# Reviewing a minibinder against a sigma-70 region 2 protein

The starting design is a 64-residue, three-helix minibinder against an RNA polymerase sigma-70 region 2 domain-containing protein from Planctomycetia. All structures and outcomes here come from computation, and none is an experimental measurement.

Target sequence: MRNHDPTDGDLVAAARGGDREAFGLLYDRHARLVRAVALAEGVGLQDVADAVQEAFLRAYRNLHRLHDPERFGAWAVGVVRQVARERRRSRRRDRHRFVGDAAADVGFEPGVAAAVQTAEEVELLMRRLADLPDRERLAVHAFFLEGRDASRTAALLKLSRSGVYALLSRALARLAAGVRDRAEED

Starting design: MKEEEFEKLKEKLREFIKKAKENGVDTDDDIVVYVLLLVAFGQILNGEDDDDESVQEVIEFFKR

Modelled complex:
Amino acid sequence: MRNHDPTDGDLVAAARGGDREAFGLLYDRHARLVRAVALAEGVGLQDVADAVQEAFLRAYRNLHRLHDPERFGAWAVGVVRQVARERRRSRRRDRHRFVGDAAADVGFEPGVAAAVQTAEEVELLMRRLADLPDRERLAVHAFFLEGRDASRTAALLKLSRSGVYALLSRALARLAAGVRDRAEED
Amino acid sequence: MKEEEFEKLKEKLREFIKKAKENGVDTDDDIVVYVLLLVAFGQILNGEDDDDESVQEVIEFFKR
Repeated sequence: MRNHDPTDGDLVAAARGGDREAFGLLYDRHARLVRAVALAEGVGLQDVADAVQEAFLRAYRNLHRLHDPERFGAWAVGVVRQVARERRRSRRRDRHRFVGDAAADVGFEPGVAAAVQTAEEVELLMRRLADLPDRERLAVHAFFLEGRDASRTAALLKLSRSGVYALLSRALARLAAGVRDRAEED
Repeated sequence: MKEEEFEKLKEKLREFIKKAKENGVDTDDDIVVYVLLLVAFGQILNGEDDDDESVQEVIEFFKR
């Protein structure tokens, strides 16, 4: 079998052997997910390219430490989260801070293999978050992330309790669409 | 989903957040919480209680 797309494990093995083109392919496959995660961690839009570059440089330098080569995507996400947290500490003195509301500009890309199924789910989730109507996103955030009860969420959104549950139902359906079944929206 | 199921989902999410935090995951990260929410939602839709494997996969993904 020739010309099949190599797995991440194949590319990691080649990159460990010095094949820079193989590492470039790992970058091409995962950079958009890694960028989305950096933005979600609060890296500003003007800094995100540098954070992604730093994350992949660290990944390359530490490629020998990756125990399961097929988990490269998830591992790279972990690296960029660390980079982002370091940058947040450095930016505490920065008086101008972009909020992660630029999620609409963040592209999700289809991911790769099994432990990477979670990375793929993150990719799809971030695209779905970017596409949520504002009221649906606010309802989910208030009810689930802030833990407000239905009455407080309803007061916040100026809706009835049943209106909140209708929004939550629609929002969850949008967020879950495509996570289990990748037949939608190639 | 009925109102009752949304409260069950919130309770399940709280449990997952607690487990993730105990395992060193930064649960102040909204993306983490949204992923855990979808895992919890899937379990409710499928009638799967205590599917620890899915939560552990999320924990391993974010525990960097």

The binder's first helix lays F6 against target F143, Y165, L168, S169 and L172, with E3, L9, K10 and L13 making contacts nearby. Its second helix runs Y34, L37, L38 and F41 along a largely hydrophobic surface that includes target L125, F144, L145 and L172. From the third helix, F61 reaches target T118, A119 and V122. Every mutation below is made in the binder and compared with the current lead, initially this design.

## Step 1: E3R

E3R is predicted to diminish binding sharply. In the first helix, E3 forms a salt bridge with target R161 and rests against Y165, whereas the arginine variant has no reliable pose. Placing a positive charge beside R161 plausibly turns attraction into repulsion. The starting design stays.

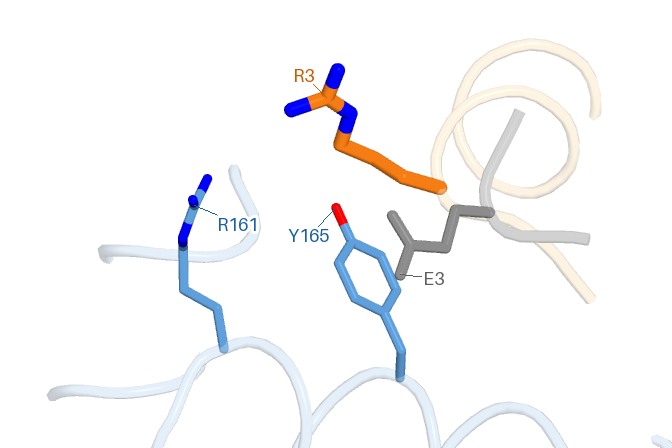
E3R beside target R161 and Y165, with the old side chain gray, the new one orange and target residues blue. The close-ups each come from a single predicted structure, whose polar contacts are dashed; a bond that most other predictions lack is treated as absent in the text.

## Step 2: L38S and N46P

L38S with N46P ranks far lower and is dropped. Both lie in the second helix, where L38 contacts target L125 and L175 and N46 has no consistent partner. No dependable pose remains. Serine gives up hydrophobic bulk and proline can disrupt a helix, so either could be responsible.

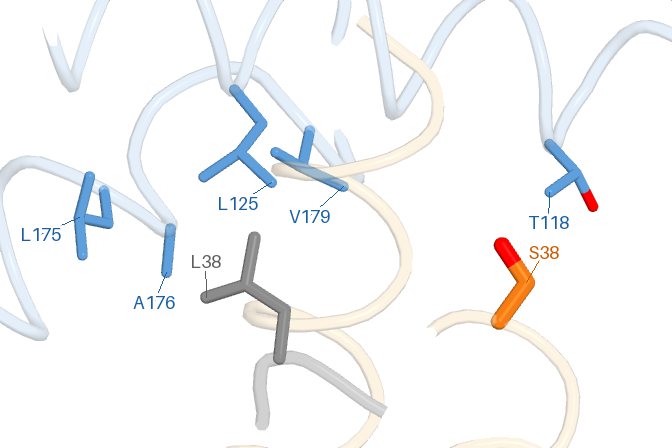
L38S overlaid on the earlier pose, near target L125, L175 and A176.

## Step 3: F6L

F6L is computed to be strongly unfavorable. The F6 ring sits among target F143, Y165, L168, S169 and L172, and with leucine the binder cannot be placed with confidence. Hydrophobicity alone seems insufficient in this pocket, which may need the broad, flat shape of phenylalanine. F6 is retained.

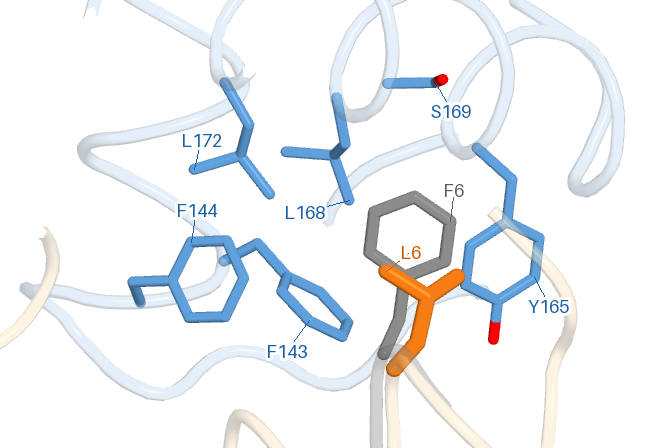
F6L overlaid on the earlier pose, among target F143, Y165, L168 and L172.

## Step 4: E7S and D30M

Together, E7S and D30M are expected to hurt badly. E7, in the first helix, only grazes target F143 and Y165, while D30, in the second, lies against L145. The variant's pose is uncertain, and these modest contacts do not explain so large a loss. Both mutations remove negative charge, which may matter, and neither is kept.

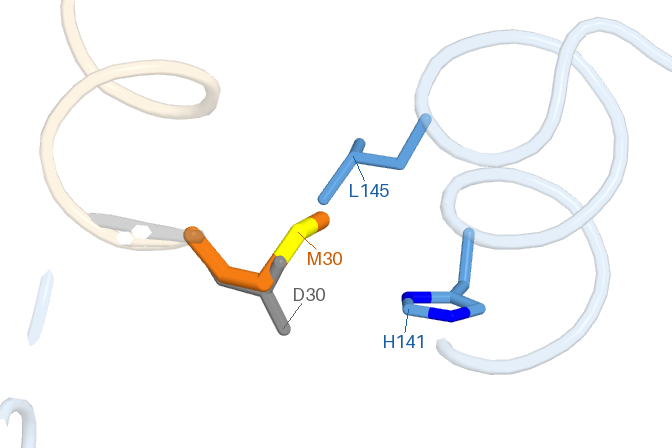
D30M overlaid on the earlier pose, beside target H141 and L145.

## Step 5: F6Y and D30F

The variant carrying F6Y and D30F is predicted to bind far more weakly, and it has no convincing pose. Tyrosine adds a hydroxyl to the pocket around target L168 and L172, while phenylalanine puts a bulky ring where D30 meets L145. Either might fit poorly, and the pair is discarded.

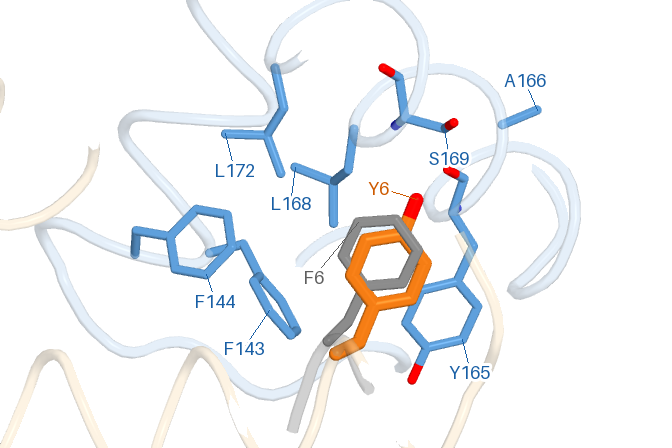
F6Y overlaid on the earlier pose, among target F143, Y165, L168 and L172.

## Step 6: D29N and L38M

D29N with L38M is predicted to boost binding. In the loop before the second helix, D29 has no stable contact, and N29 just brushes target L39. M38 preserves leucine's contacts with target L125 and L175 and also reaches A176. A longer, flexible side chain may fit better there, and a neutral amide may suit a loop near target E41, but their contributions cannot be separated. Both enter the current lead.

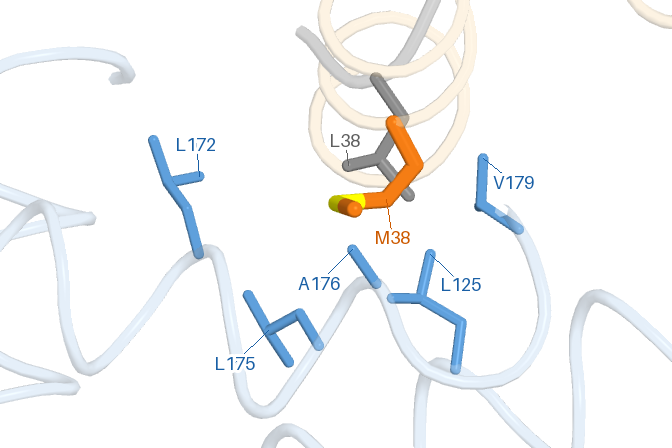
L38M near target L125, L175 and A176.

## Step 7: F61L

F61L ranks much lower. In the current lead, the third helix's F61 covers target T118 and A119, but leucine holds only T118 and the binder shifts. A broad ring probably spans these small side chains better, so F61 stays.

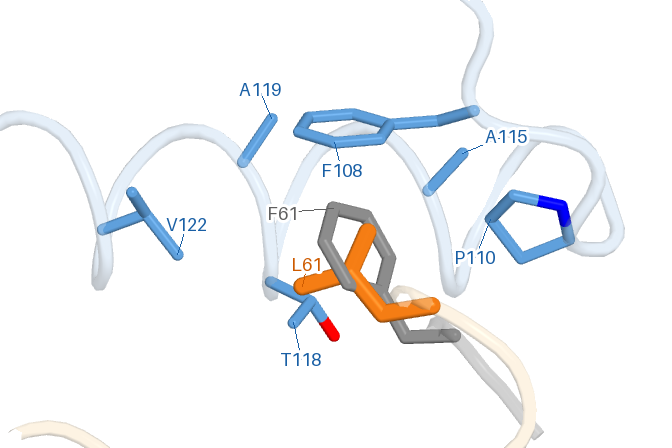
F61L near target A115, T118, A119 and V122.

## Step 8: F41Y

F41Y is computed to be favorable and joins the current lead. On the second helix, both rings lie against target L172 and A176, so the local contacts do not account for the gain. This position evidently has room for a hydroxyl in the model.

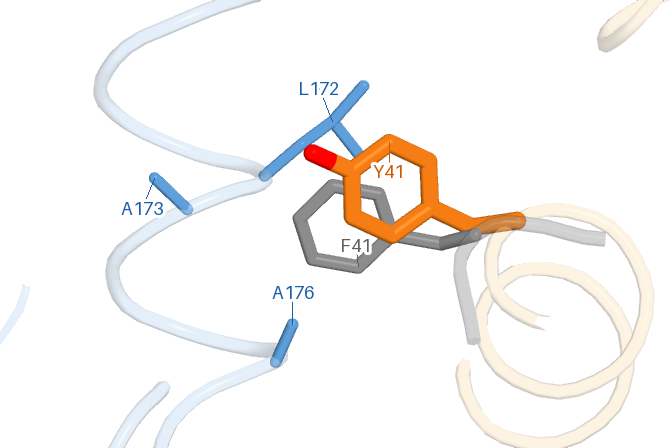
F41Y beside target L172, A173 and A176.

## Step 9: G42A

G42A leaves predicted binding essentially unchanged. G42, in the second helix, has no regular partner, and alanine's methyl merely skims target V179. So marginal a contact appears to add little, and the current lead keeps glycine.

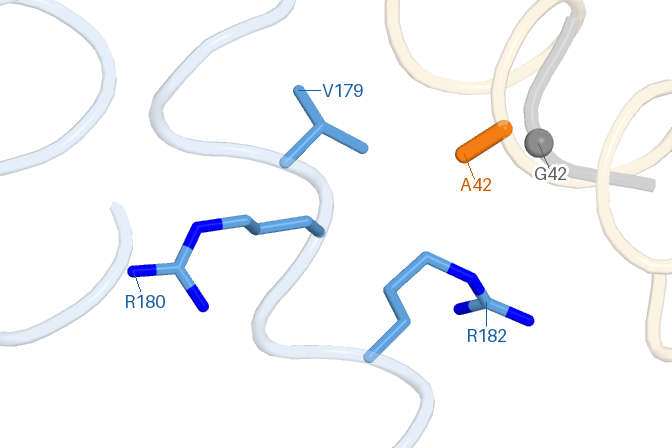
G42A near target V179, R180 and R182.

## Step 10: Y34F

Y34F is expected to hurt substantially. In the current lead's second helix, Y34 nestles against target L129, V140 and L145 and hydrogen-bonds to H141. Phenylalanine keeps the hydrophobic contacts but loses that bond, and the pose moves. Since only the hydroxyl is removed, it likely helps fix the binder's position. Y34 remains.

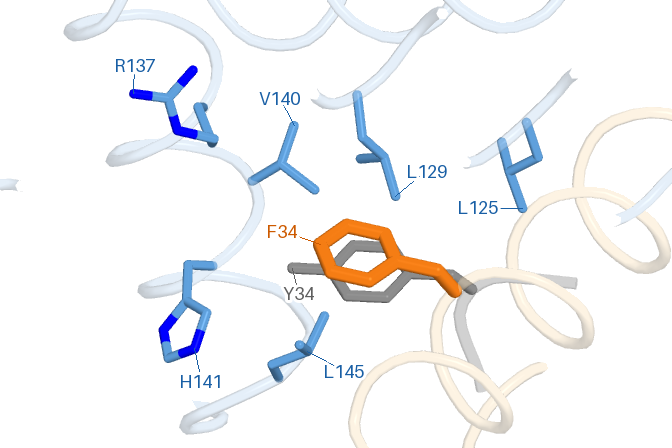
Y34F among target L129, V140, H141 and L145.

## Step 11: Y41M and F61W

Y41M with F61W is predicted to diminish binding greatly. M41 holds target L172 but lets go of A176. F61 now contacts target A40, A115, T118 and A119, and tryptophan trades A40 for V122. Elsewhere, binder Y34 loses target V140 and binder L37 loses L172. The changed shapes may loosen the second helix's fit, though neither mutation can be singled out, and both are dropped.

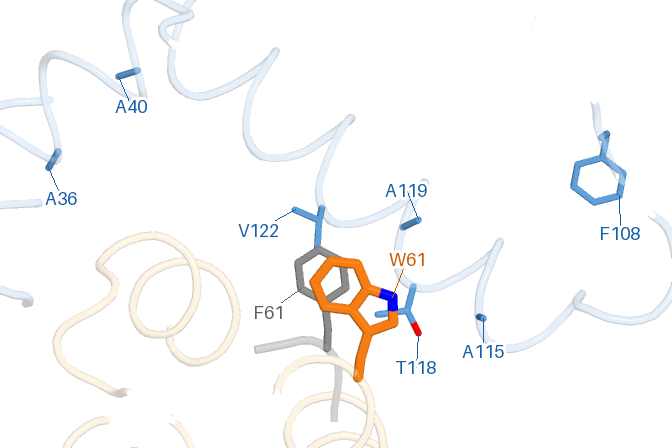
F61W among target A40, A115, T118, A119 and V122.

## Step 12: E7K and N29A

E7K and N29A together rank far lower, with no trustworthy pose. In the current lead, N29 hydrogen-bonds to the backbone of target A40 and leans on E41. Alanine cannot make a side-chain hydrogen bond, while lysine reverses the charge at E7, on the fringe of target F143 and Y165. Either could contribute, and neither is adopted.

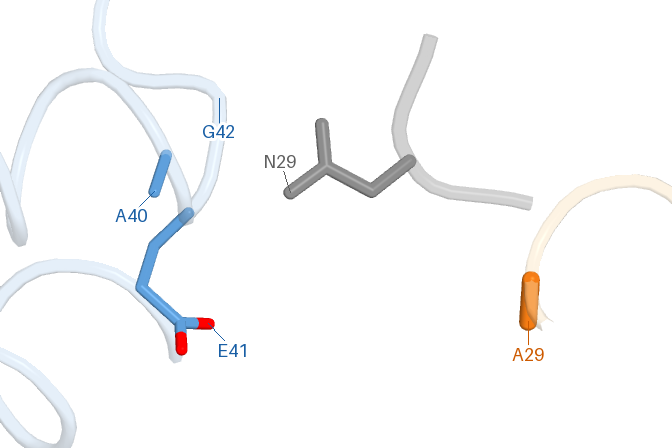
N29A overlaid on the earlier pose, beside target A40, E41 and G42.

## Step 13: Y34H

With Y34H, the binder is predicted to bind much more weakly. Histidine retains target L129 and L145 but loses V140 and the hydrogen bond to H141. The pose shifts, and binder F61 parts from target A115. Taken with Y34F, this suggests that the site needs both tyrosine's reach and its hydroxyl, so tyrosine stays.

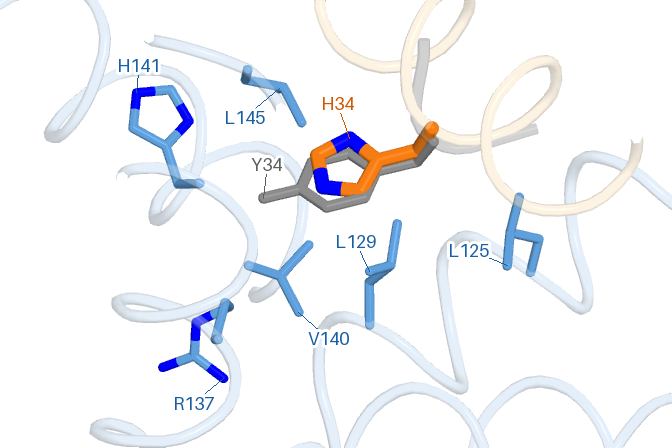
Y34H among target L129, V140, H141 and L145.

## Step 14: L37I and F61H

L37I with F61H is computed to be unfavorable. In the second helix, L37 bridges target F144 and L172, whereas isoleucine reaches only F144. H61 keeps target T118 and A119 but gives up A40 and A115. A new salt bridge between binder D28 and target R32 apparently fails to offset the thinner packing at the two sites. The current lead is unchanged.

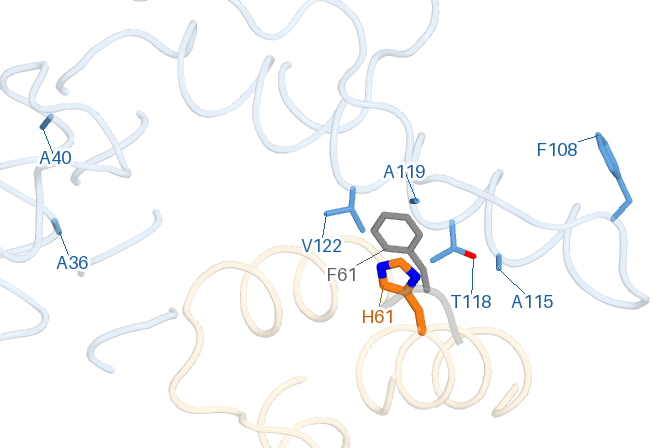
F61H near target A40, A115, T118 and A119.

## Step 15: N29E and Y41F

N29E with Y41F is expected to hurt severely, and it yields no credible pose. Y41F simply restores the ring that lay against target L172 and A176 in the step 6 design, so suspicion falls mainly on N29E. Glutamate cannot donate a hydrogen bond to the target's A40 backbone as asparagine can, and it may repel E41. Both mutations are set aside.

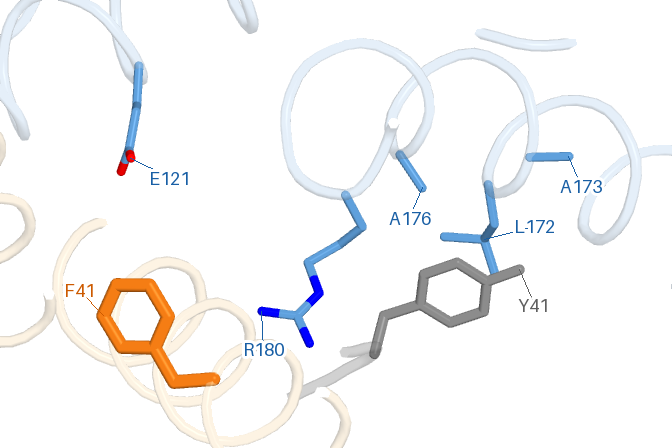
Y41F overlaid on the earlier pose, near target L172, A173 and A176.

## Step 16: E3L

E3L ranks about level with the current lead, which keeps E3. Leucine still rests on target Y165 but makes no salt bridge to R161. That bridge therefore looks dispensable, and the loss with E3R more likely reflects the added positive charge.

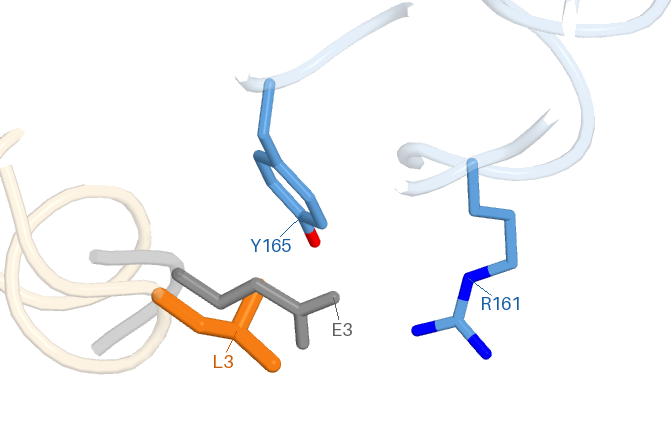
E3L beside target R161 and Y165.

## Step 17: N29D and F61L

N29D with F61L is predicted to diminish binding, and the pair is not kept. D29 loses asparagine's hold on target A40 and E41, L61 retains only T118, and the binder shifts. F61L was already unfavorable alone on an earlier lead, so the cost of N29D by itself remains unclear.

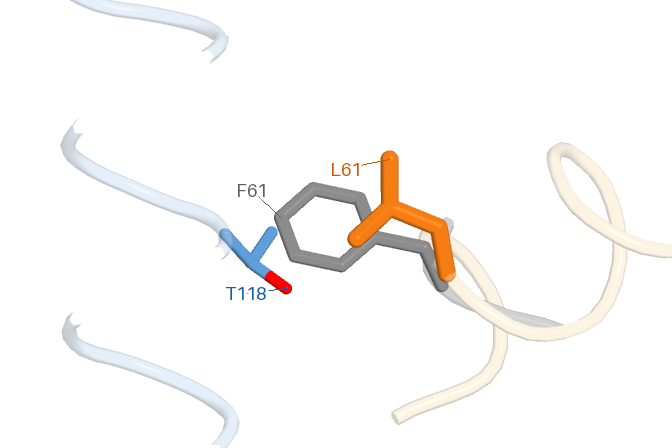
F61L near target T118, with the old binder overlaid on the new pose.

## The resulting design

The best design overall is the one from step 8, carrying D29N, L38M and F41Y. It ranks far higher than the start, and its interface is predicted with confidence. In this model, M38 contacts target L125 and L175, Y41 covers A176, and F62 joins N29 and F61 around target A40.

Final design: MKEEEFEKLKEKLREFIKKAKENGVDTDNDIVVYVLLMVAYGQILNGEDDDDESVQEVIEFFKR

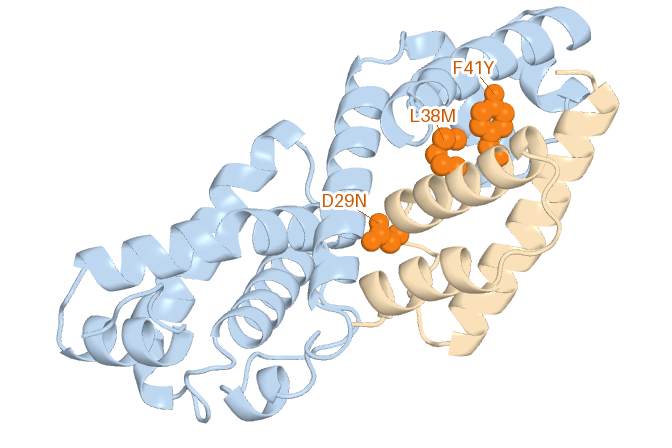
The final complex, with the target pale blue, the binder pale orange and the D29N, L38M and F41Y side chains as orange spheres.

## What this target wants

The predictions favor three aromatic anchors on the binder, one per helix: F6 in the pocket formed by target F143, Y165, L168 and L172; Y34 with its hydroxyl on target H141; and F61 across target A115, T118 and A119. Between them, they favor hydrophobic coverage from L37 and M38, with tyrosine over phenylalanine at position 41. In the loop, they favor N29 facing the target's A40 backbone, although its benefit over aspartate was never isolated.

Binder position 3 tolerates glutamate or leucine in the models, and position 42 tolerates glycine or alanine. The predictions argue against arginine facing target R161, glutamate at binder position 29, and smaller replacements for the anchors, even conservative ones. Mutations at binder positions 7, 30 and 46 appeared only in unfavorable pairs, so their individual needs remain open.